Shaping a nanobody against a RelE/ParE family toxin

We begin with a nanobody whose binding loops lie across the helices and a neighbouring strand of its target, a type II toxin-antitoxin system RelE/ParE family toxin from Actinomycetota.

The target: MGRGRGRIAQPLSVTRRVIIRPAAEQDITDAVDWYAGRAPEQIGRFLDELAAAVTRSAESPRLFRTVHREVRRAALRVFPYFVWFVLDDDADLVRVIAVTHYRRDPAVVRSRLEG

The starting nanobody: EVQLVESGGGLVQPGGSLRLSCAASGRTSSVFLFAWFRQAPGQEREFVAGILQRNGGTLYADSVRGRFTNSRDNSKNTLYLQMNSLRAEDTAVYYCAAVTIQDWINGPPGRKGGYWGQGTLVTVSS

Co-folded model of the target and the binder:
């Protein structure tokens, strides 16, 4: 139904809704702060690739096998980060629960599944 | 609950300059990025430039890098877009927007137009 032009119109109705959970929003903010101090020219590309990874997760979540319980993981193409998400089939929804650098201990992701 | 008011659009010759202003009011603490978007006739709205709320870092679309400069005057809560070396293809309605992380990742800002200004027309014509 959301077909049309403009910023709020959905392109085609093939993409699940995505919720970025507050802890994942903080992860993104932290990553951007890190790049702002070291390679500010990379922030735009990082954010674009992050959005692309989230889009891929929402369009075809089952192509990303579960790595712990219901949690799935999508890698950014150039940046060394994972998008961690869960698929809620009942609500046709993807929840992004974490965005972490490859070297971060995945225990942080497990702790977020409880709440 | 962010209100945005743009000004500064107008008619300018190619190679000329314009400075756009965006007065922001309301609660800006949840804003991830203040951004300029533009929409030319028959085209979708596209990102032009942005300033990160938390650290002031600037982002630019490739088509404007080196020609446009984004800045913020925190004492006036006002954002500026200095546009130099203007070209005919820069002709568009320019919008100021307050963008959350959710909005950026999922596409354009949400359906509440209260996070967008009314737009200001920039015409670059010989």
């Amino acid at each position: 139904m959301g077909r049309g032009r403009g910023r709020i119109a959905q392109p085609l109705s093939v993409t699940r809704r995505v919720i970025i959970r507050p802890a994942a929003e903080q992860d993104i903010t932290d990553a951007v702060d890190w790049y702002a101090g070291r390679a500010p020219e990379q922030i735009g590309r990082f954010l674009d690739e992050l959005a692309a990874a989230v889009t891929r997760s929402a369009e075809s979540p089952r192509l990303f096998r579960t790595v712990h319980r219901e949690v799935r993981r999508a890698a950014l193409r150039v940046f060394p980060y994972f998008v961690w998400f869960v698929l809620d089939d009942d609500a046709d929804l993807v929840r992004v629960i974490a965005v972490t650098h490859y070297r971060r201990d995945p225990a942080v992701v497990r702790s977020r599944l409880e709440g | 609950e962010v209100q945005l008011v743009e000004s500064g659009g107008g008619l300018v010759q190619p190679g000329g300059s314009l400075r756009l202003s965006c007065a922001a009011s309301g609660r800006t603490s949840s804003v991830f990025l203040f951004a300029w978007f533009r929409q030319a006739p028959g085209q979708e709205r596209e990102f032009v430039a942005g300033i990160l709320q938390r650290n002031g870092g600037t982002l630019y679309a490739d088509s404007v890098r080196g020609r446009f400069t984004n800045s913020r005057d925190n004492s006036k809560n006002t954002l500026y877009l200095q546009m130099n070396s203007l070209r005919a293809e820069d002709t568009a309605v320019y919008y100021c927007a307050a963008v959350t992380i959710q909005d950026w990742i999922n596409g354009p800002p949400g359906r509440k137009g209260g996070y967008w200004g009314q737009g200001t027309l920039v015409t670059v014509s010989s």

Numbering runs sequentially along each chain, without an antibody scheme. Every structure and outcome here is a computed prediction, untested by experiment.

In the binder's CDR1, Phe32 rests on the target's Leu47. In CDR2, Leu52 and Leu59 cover the target's Ile43, while Arg54 and Asn55 engage its Asp33. In CDR3, Ile101 lies against the target's Glu25 and Ile28, and Ile105 sits among its Ile20, Leu50, Ala51 and Val54. The binder's Gln102 and Asn106 hydrogen bond to the backbone of the target strand. Each step makes swaps in the binder, always building on the best design so far.

We first put lysine in place of Asn55, tyrosine in place of Leu59 and phenylalanine in place of Gln102. For this binder, the swaps are predicted to hinder binding greatly. Glutamine hydrogen bonded to the backbone of the target's Val18 and Ile20, whereas phenylalanine, with no polar group, only grazes Val18. Tyrosine takes over from asparagine in bonding to the target's Asp33, but the Arg54 salt bridge goes.

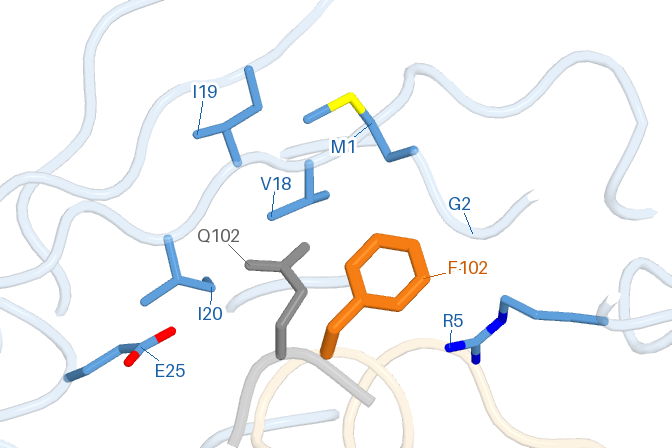
Phenylalanine in place of Gln102 near the target's Val18 and Ile20, with the old side chain gray, the new one orange and target residues blue. The close-ups each come from a single predicted structure, whose polar contacts are dashed; the discussion ignores those that don't recur across predictions.

Glycine in place of Asn55, valine in place of Ile105 and methionine in place of Gly113 may render the binder less potent, the model predicts. Glycine gives up the hydrogen bond to the target's Asp33. Valine, a carbon shorter than isoleucine, still reaches the target's Ile20 and Leu50 but loses Ala51 and Val54. Either loss could matter; the methionine stays clear of the interface.

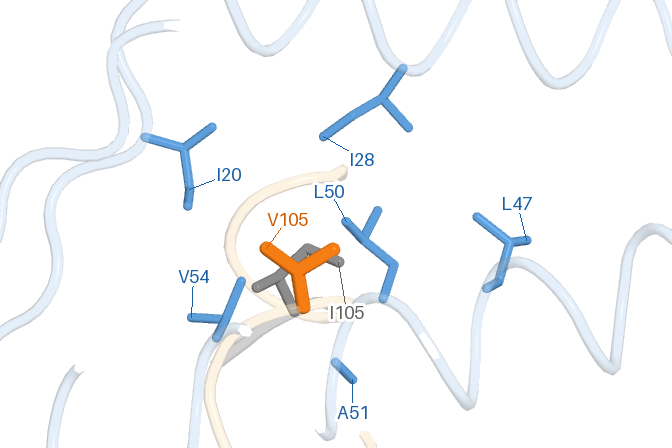
Valine in place of Ile105, among the target's Ile20, Leu50, Ala51 and Val54.

With lysine in place of Ile101, threonine in place of Gln102 and glutamate in place of Arg111, predicted binding is far weaker. The binder docks differently. Lysine loses the target's Ile28, and the short threonine fails to reproduce glutamine's bonds to the strand. Glutamate lands beside the target's Asp48, where like charges probably repel.

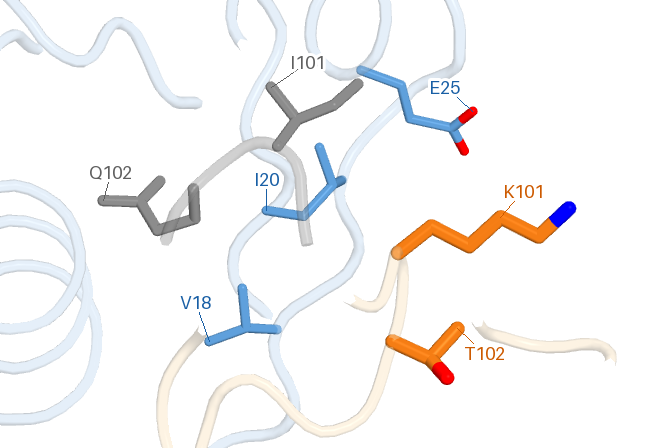
Lysine in place of Ile101 and threonine in place of Gln102 near the target's Val18, Ile20 and Glu25, with the old binder laid onto the new pose.

Here's the takeaway for glutamine in place of Leu59, aspartate in place of Pro108 and valine in place of Pro109: predicted binding holds steady. Position 59 leaves the target's Ile43 for Ile8, aspartate pairs with the target's Arg17, and valine meets its Gln10. This is another binding arrangement, so it says little about the original site. We keep the starting design.

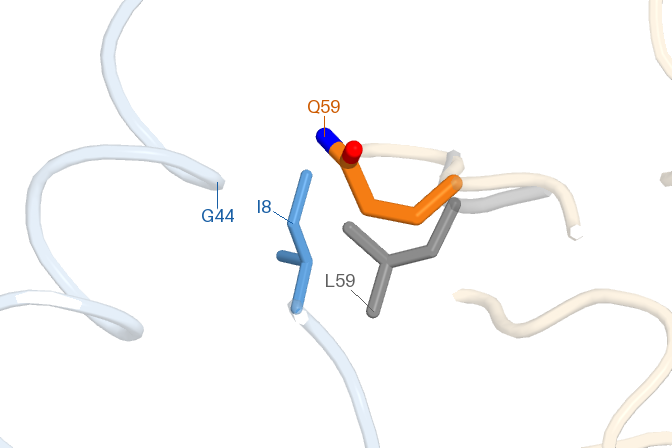
Glutamine in place of Leu59, with the target's Ile8 and Gly44 and the old binder laid onto the new pose.

For this binder, arginine in place of Leu59 and leucine in place of Ile105 are expected to hinder binding. Arginine trades contact with the target's Ile43 for a salt bridge to Asp48. Leucine, branched differently from isoleucine, loses the target's Leu50. The new charge pair apparently cannot make up for the altered hydrophobic fit.

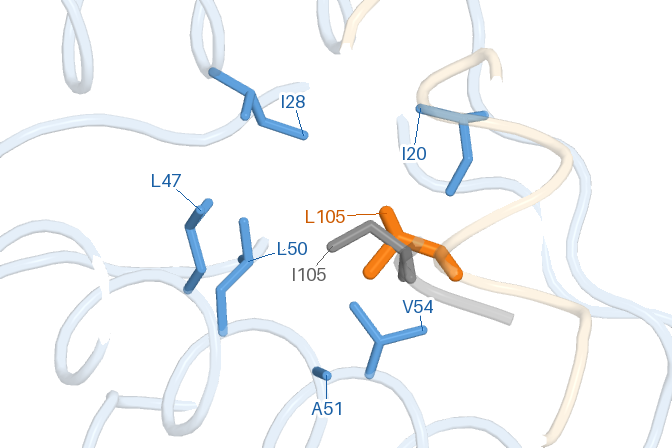
Leucine in place of Ile105, among the target's Ile20, Leu50, Ala51 and Val54.

Leucine in place of Arg54, phenylalanine in place of Ile101 and methionine in place of Gln102 may render the binder far less potent, by prediction. The model cannot place this variant reliably, so we have no new contacts to read. Chemically, leucine cannot pair with the target's Asp33, and methionine lacks the amide that held the strand.

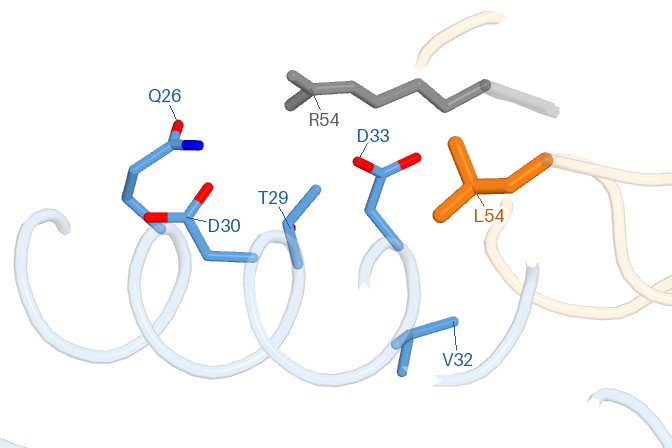
Leucine in place of Arg54, near the target's Thr29 and Asp33.

With isoleucine in place of Leu52, serine in place of Arg54 and glycine in place of Pro108, computed binding is about the same. Isoleucine keeps the target's Val32 and Ile43, and serine replaces the Asp33 salt bridge with a hydrogen bond. Glycine lets go of the target's Arg7. The salt bridge looks dispensable, but the starting design stays.

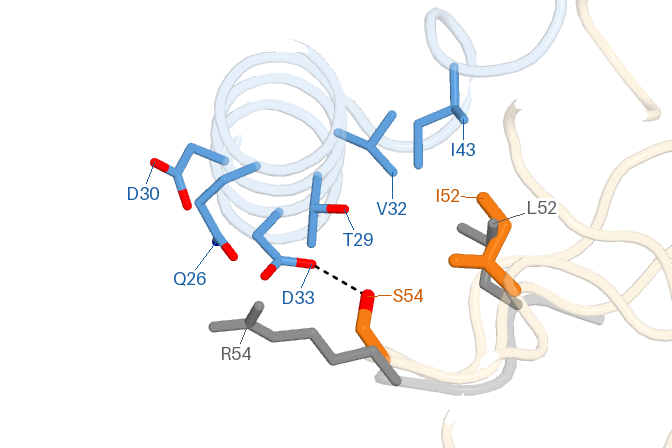
Serine in place of Arg54 and isoleucine in place of Leu52, near the target's Val32, Asp33 and Ile43.

Now the takeaway for alanine in place of Gly57 and threonine in place of Asn106: predicted binding improves. Asparagine hydrogen bonded to the backbone of the target's Val18; threonine instead nestles against Val18 and Ile20, where its methyl group plausibly suits the greasy surface. Alanine just brushes the target's Ile43. We cannot divide the credit, and both swaps enter the best design so far.

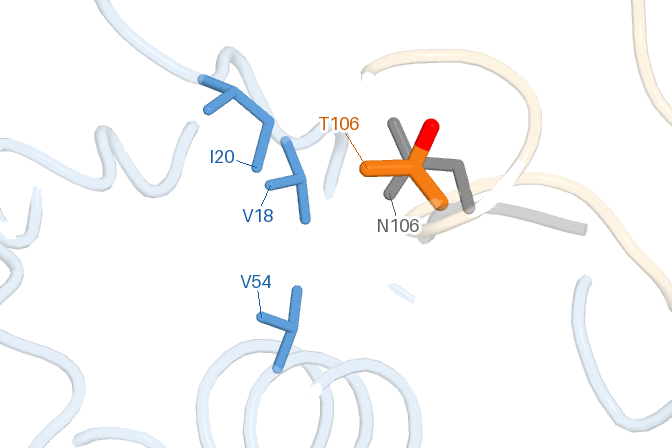
Threonine in place of Asn106, beside the target's Val18, Ile20 and Val54.

For this binder, histidine in place of Ile101, valine in place of Gln102 and leucine in place of Pro108 are predicted to hinder binding severely. No dependable complex emerges. Valine's side chain cannot hydrogen bond to the target strand, and histidine puts a polar ring where an aliphatic group sat, but these are only candidate causes.

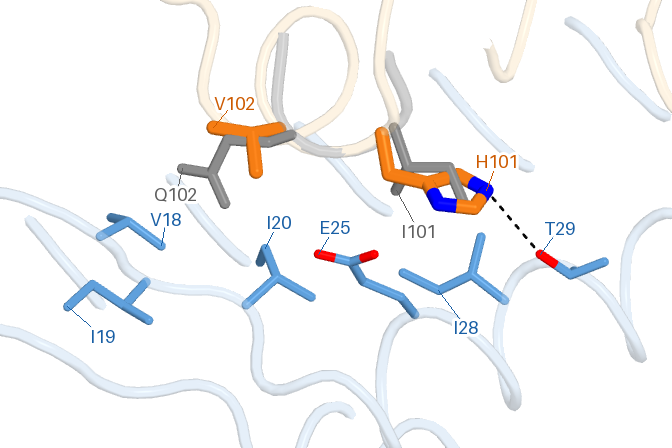
Valine in place of Gln102 and histidine in place of Ile101, with the target's Val18, Ile20, Glu25 and Ile28.

Serine in place of Gln53 and serine in place of Arg54 may render the binder far less potent in the model. Serine 54 again hydrogen bonds to the target's Asp33, giving up the salt bridge and Thr29. Position 53 has no lasting contact before or after. Since serine 54 was tolerated earlier, the contacts do not explain this drop.

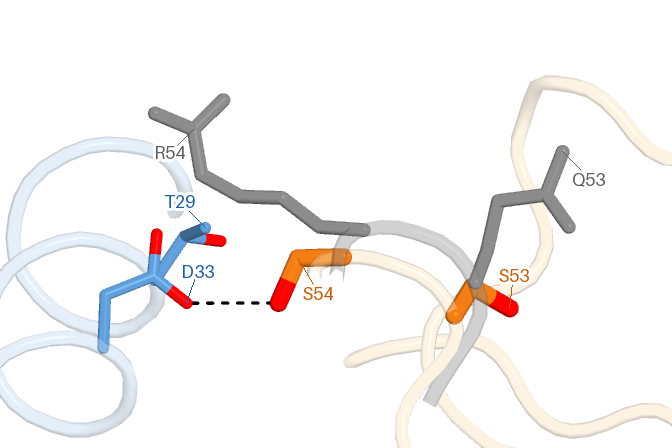
Serines in place of Arg54 and Gln53, near the target's Thr29 and Asp33.

With glycine in place of Phe32, isoleucine in place of Leu52 and leucine in place of Pro109, predicted binding is much weaker. Glycine removes the ring that covered the target's Leu47, and position 52 moves from the target's Ile43 to Val32. The binder's Gln102, though unchanged, loses its bonds to the strand. The ring may help seat the whole binder.

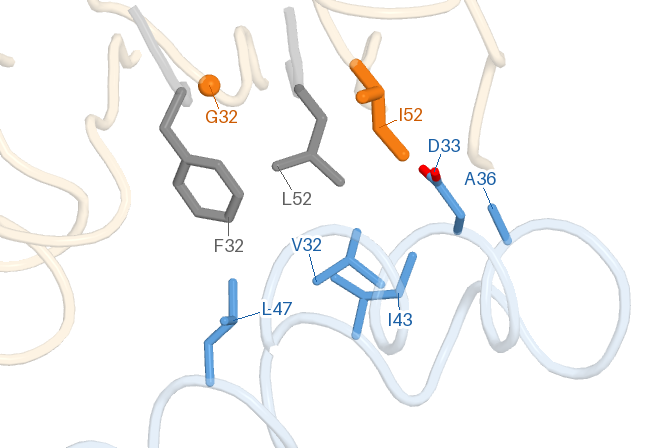
Isoleucine in place of Leu52 and glycine in place of Phe32, near the target's Val32, Ile43 and Leu47.

The takeaway for serine in place of Thr58, phenylalanine in place of Ile105 and alanine in place of Gly110 is that predicted binding holds steady. Of these, only phenylalanine touches the target. It keeps Ile20, Leu50 and Ala51, loses Val54, and adds Ile28 and Leu47. This hydrophobic patch seems to have room for a ring, but we carry nothing forward.

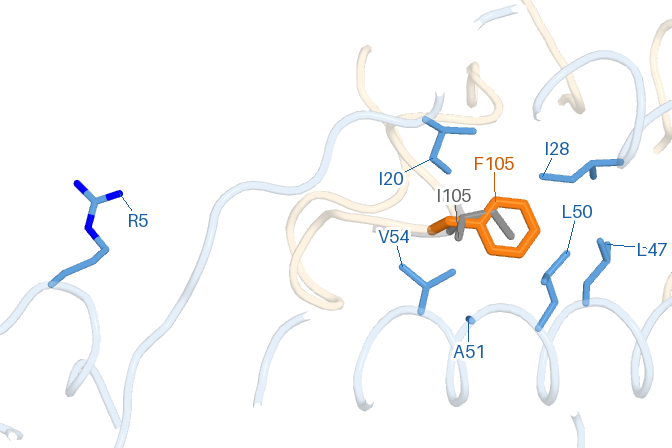
Phenylalanine in place of Ile105, among the target's Ile20, Ile28, Leu47, Leu50 and Ala51.

For this binder, valine in place of Asn55, asparagine in place of Ile101 and valine in place of Gln102 are expected to hinder binding greatly. The model finds no trustworthy placement. The valines remove amides that bonded to the target's Asp33 and its strand, while asparagine makes position 101 shorter and polar.

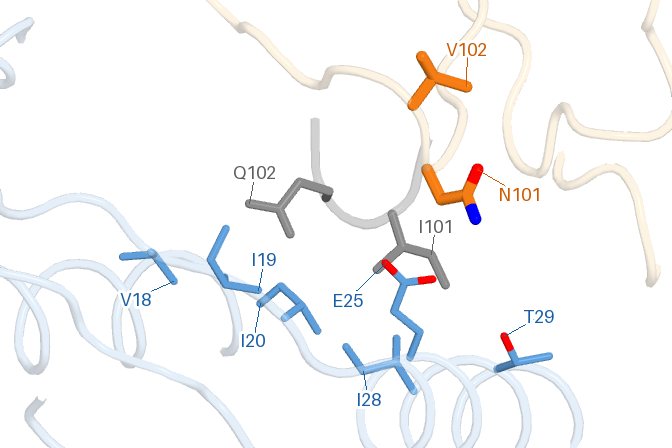
Asparagine in place of Ile101 and valine in place of Gln102 near the target's Val18, Ile20 and Glu25, with the variant laid onto the earlier design's pose.

Isoleucine in place of Leu52, serine in place of Arg54 and leucine in place of Ile101 may render the binder more potent, the model predicts. Position 52 moves from the target's Ile43 to Val32, and serine holds Asp33 by a hydrogen bond. Leucine keeps the target's Glu25 and regains Ile28, which Ile101 had slipped away from. That fit may be the gain, though no variant isolates it. All three swaps join the best design so far.

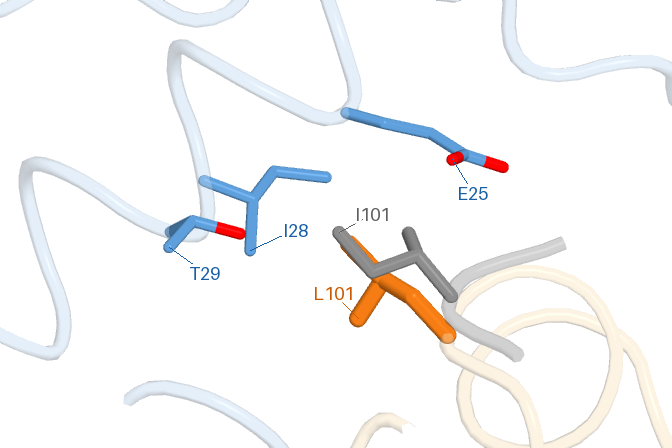
Leucine in place of Ile101, beside the target's Glu25, Ile28 and Thr29.

With leucine in place of Ile52, arginine in place of Gln102 and alanine in place of Thr106, computed binding is far weaker. Arginine gains a salt bridge to the target's Glu25 and still bonds to the Ile20 backbone, but loses Val18. Alanine no longer reaches Ile20. Leucine adds the target's Ile43, so the looser grip on the strand is the likelier cause.

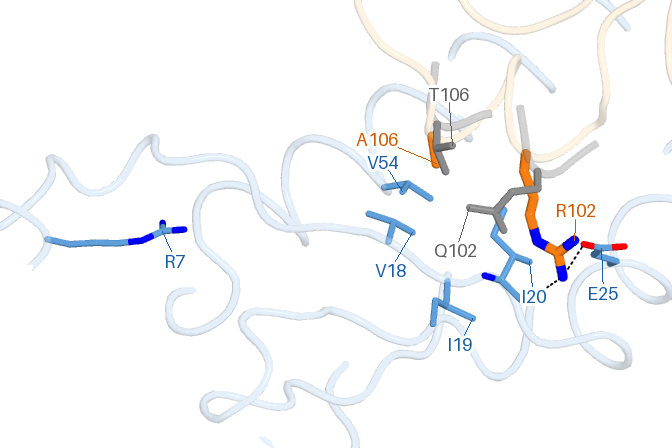
Arginine in place of Gln102 and alanine in place of Thr106, near the target's Val18, Ile20 and Glu25.

Here's the takeaway for alanine in place of Val99, threonine in place of Asp103 and aspartate in place of Gly114: predicted binding improves. None of these positions holds onto the target before or after, so contacts offer no explanation. The binder settles a little differently, perhaps through a change in CDR3 shape. We carry all three forward.

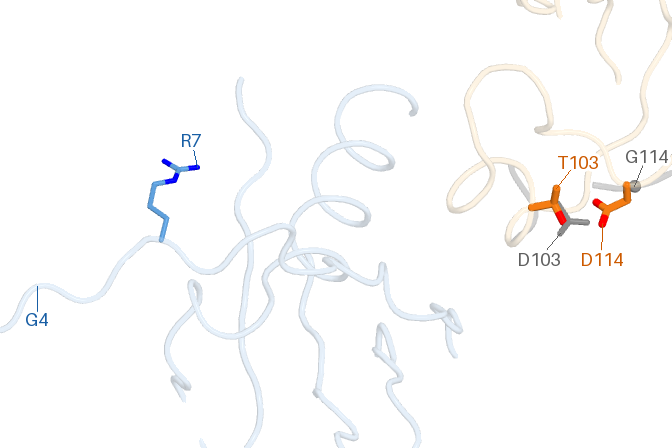
Aspartate in place of Gly114 and threonine in place of Asp103, with the target's Gly4 and Arg7.

For this binder, proline in place of Leu101, valine in place of Ile105 and valine in place of Thr106 are predicted to hinder binding severely. The docking becomes too uncertain to interpret. Proline constrains the backbone where leucine met the target's Glu25 and Ile28, and valine 105 earlier covered less of its patch. The swaps are dropped.

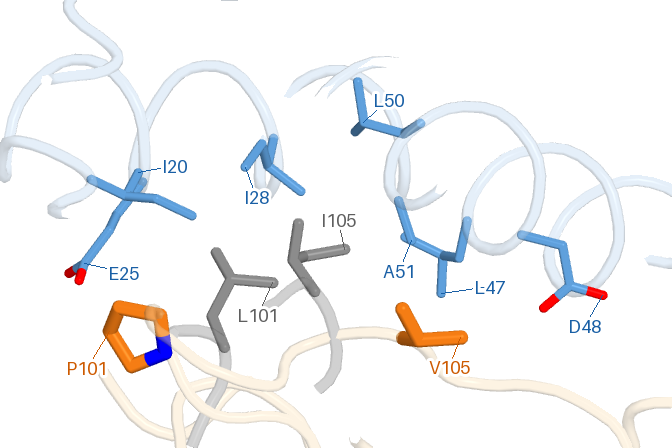
Valine in place of Ile105 and proline in place of Leu101, near the target's Ile20, Glu25, Ile28 and Leu50.

The best design overall therefore carries Ile52, Ser54, Ala57, Ala99, Leu101, Thr103, Thr106 and Asp114. It is predicted to bind far better than the start, with a confidently modelled interface.

Its sequence: EVQLVESGGGLVQPGGSLRLSCAASGRTSSVFLFAWFRQAPGQEREFVAGIIQSNGATLYADSVRGRFTNSRDNSKNTLYLQMNSLRAEDTAVYYCAAATLQTWITGPPGRKGDYWGQGTLVTVSS

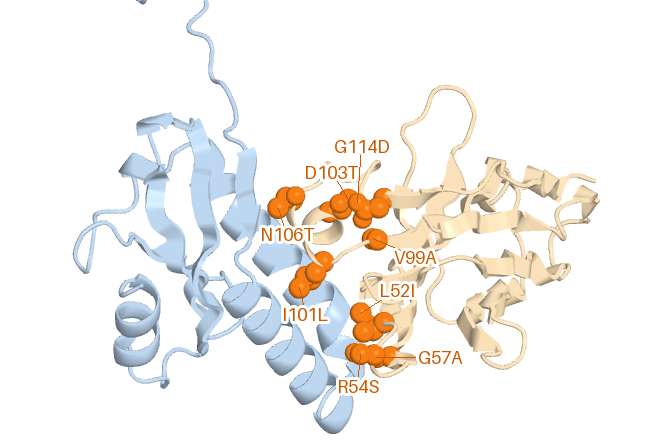
The final complex, target pale blue and binder pale orange, with side chains that differ from the start as orange spheres.

So what does this target want? The predictions favor glutamine at binder position 102, bonding to the backbone of the target's Val18 and Ile20; every variant replacing it fared far worse, although always with other swaps. They favor threonine at 106 against that same strand, leucine at 101 against the target's Glu25 and Ile28, and isoleucine or phenylalanine at 105, spanning its Ile20, Leu50 and Ala51.

Along the helices, they favor the binder's Phe32 on the target's Leu47, aliphatic side chains at 52 and 59 on its Val32 and Ile43, and hydrogen bond donors at 54 and 55 for its Asp33. They argue against polar, aromatic or proline residues at 101, shrinking 32 or 105, and giving up hydrophobic fit or backbone hydrogen bonds for a new salt bridge.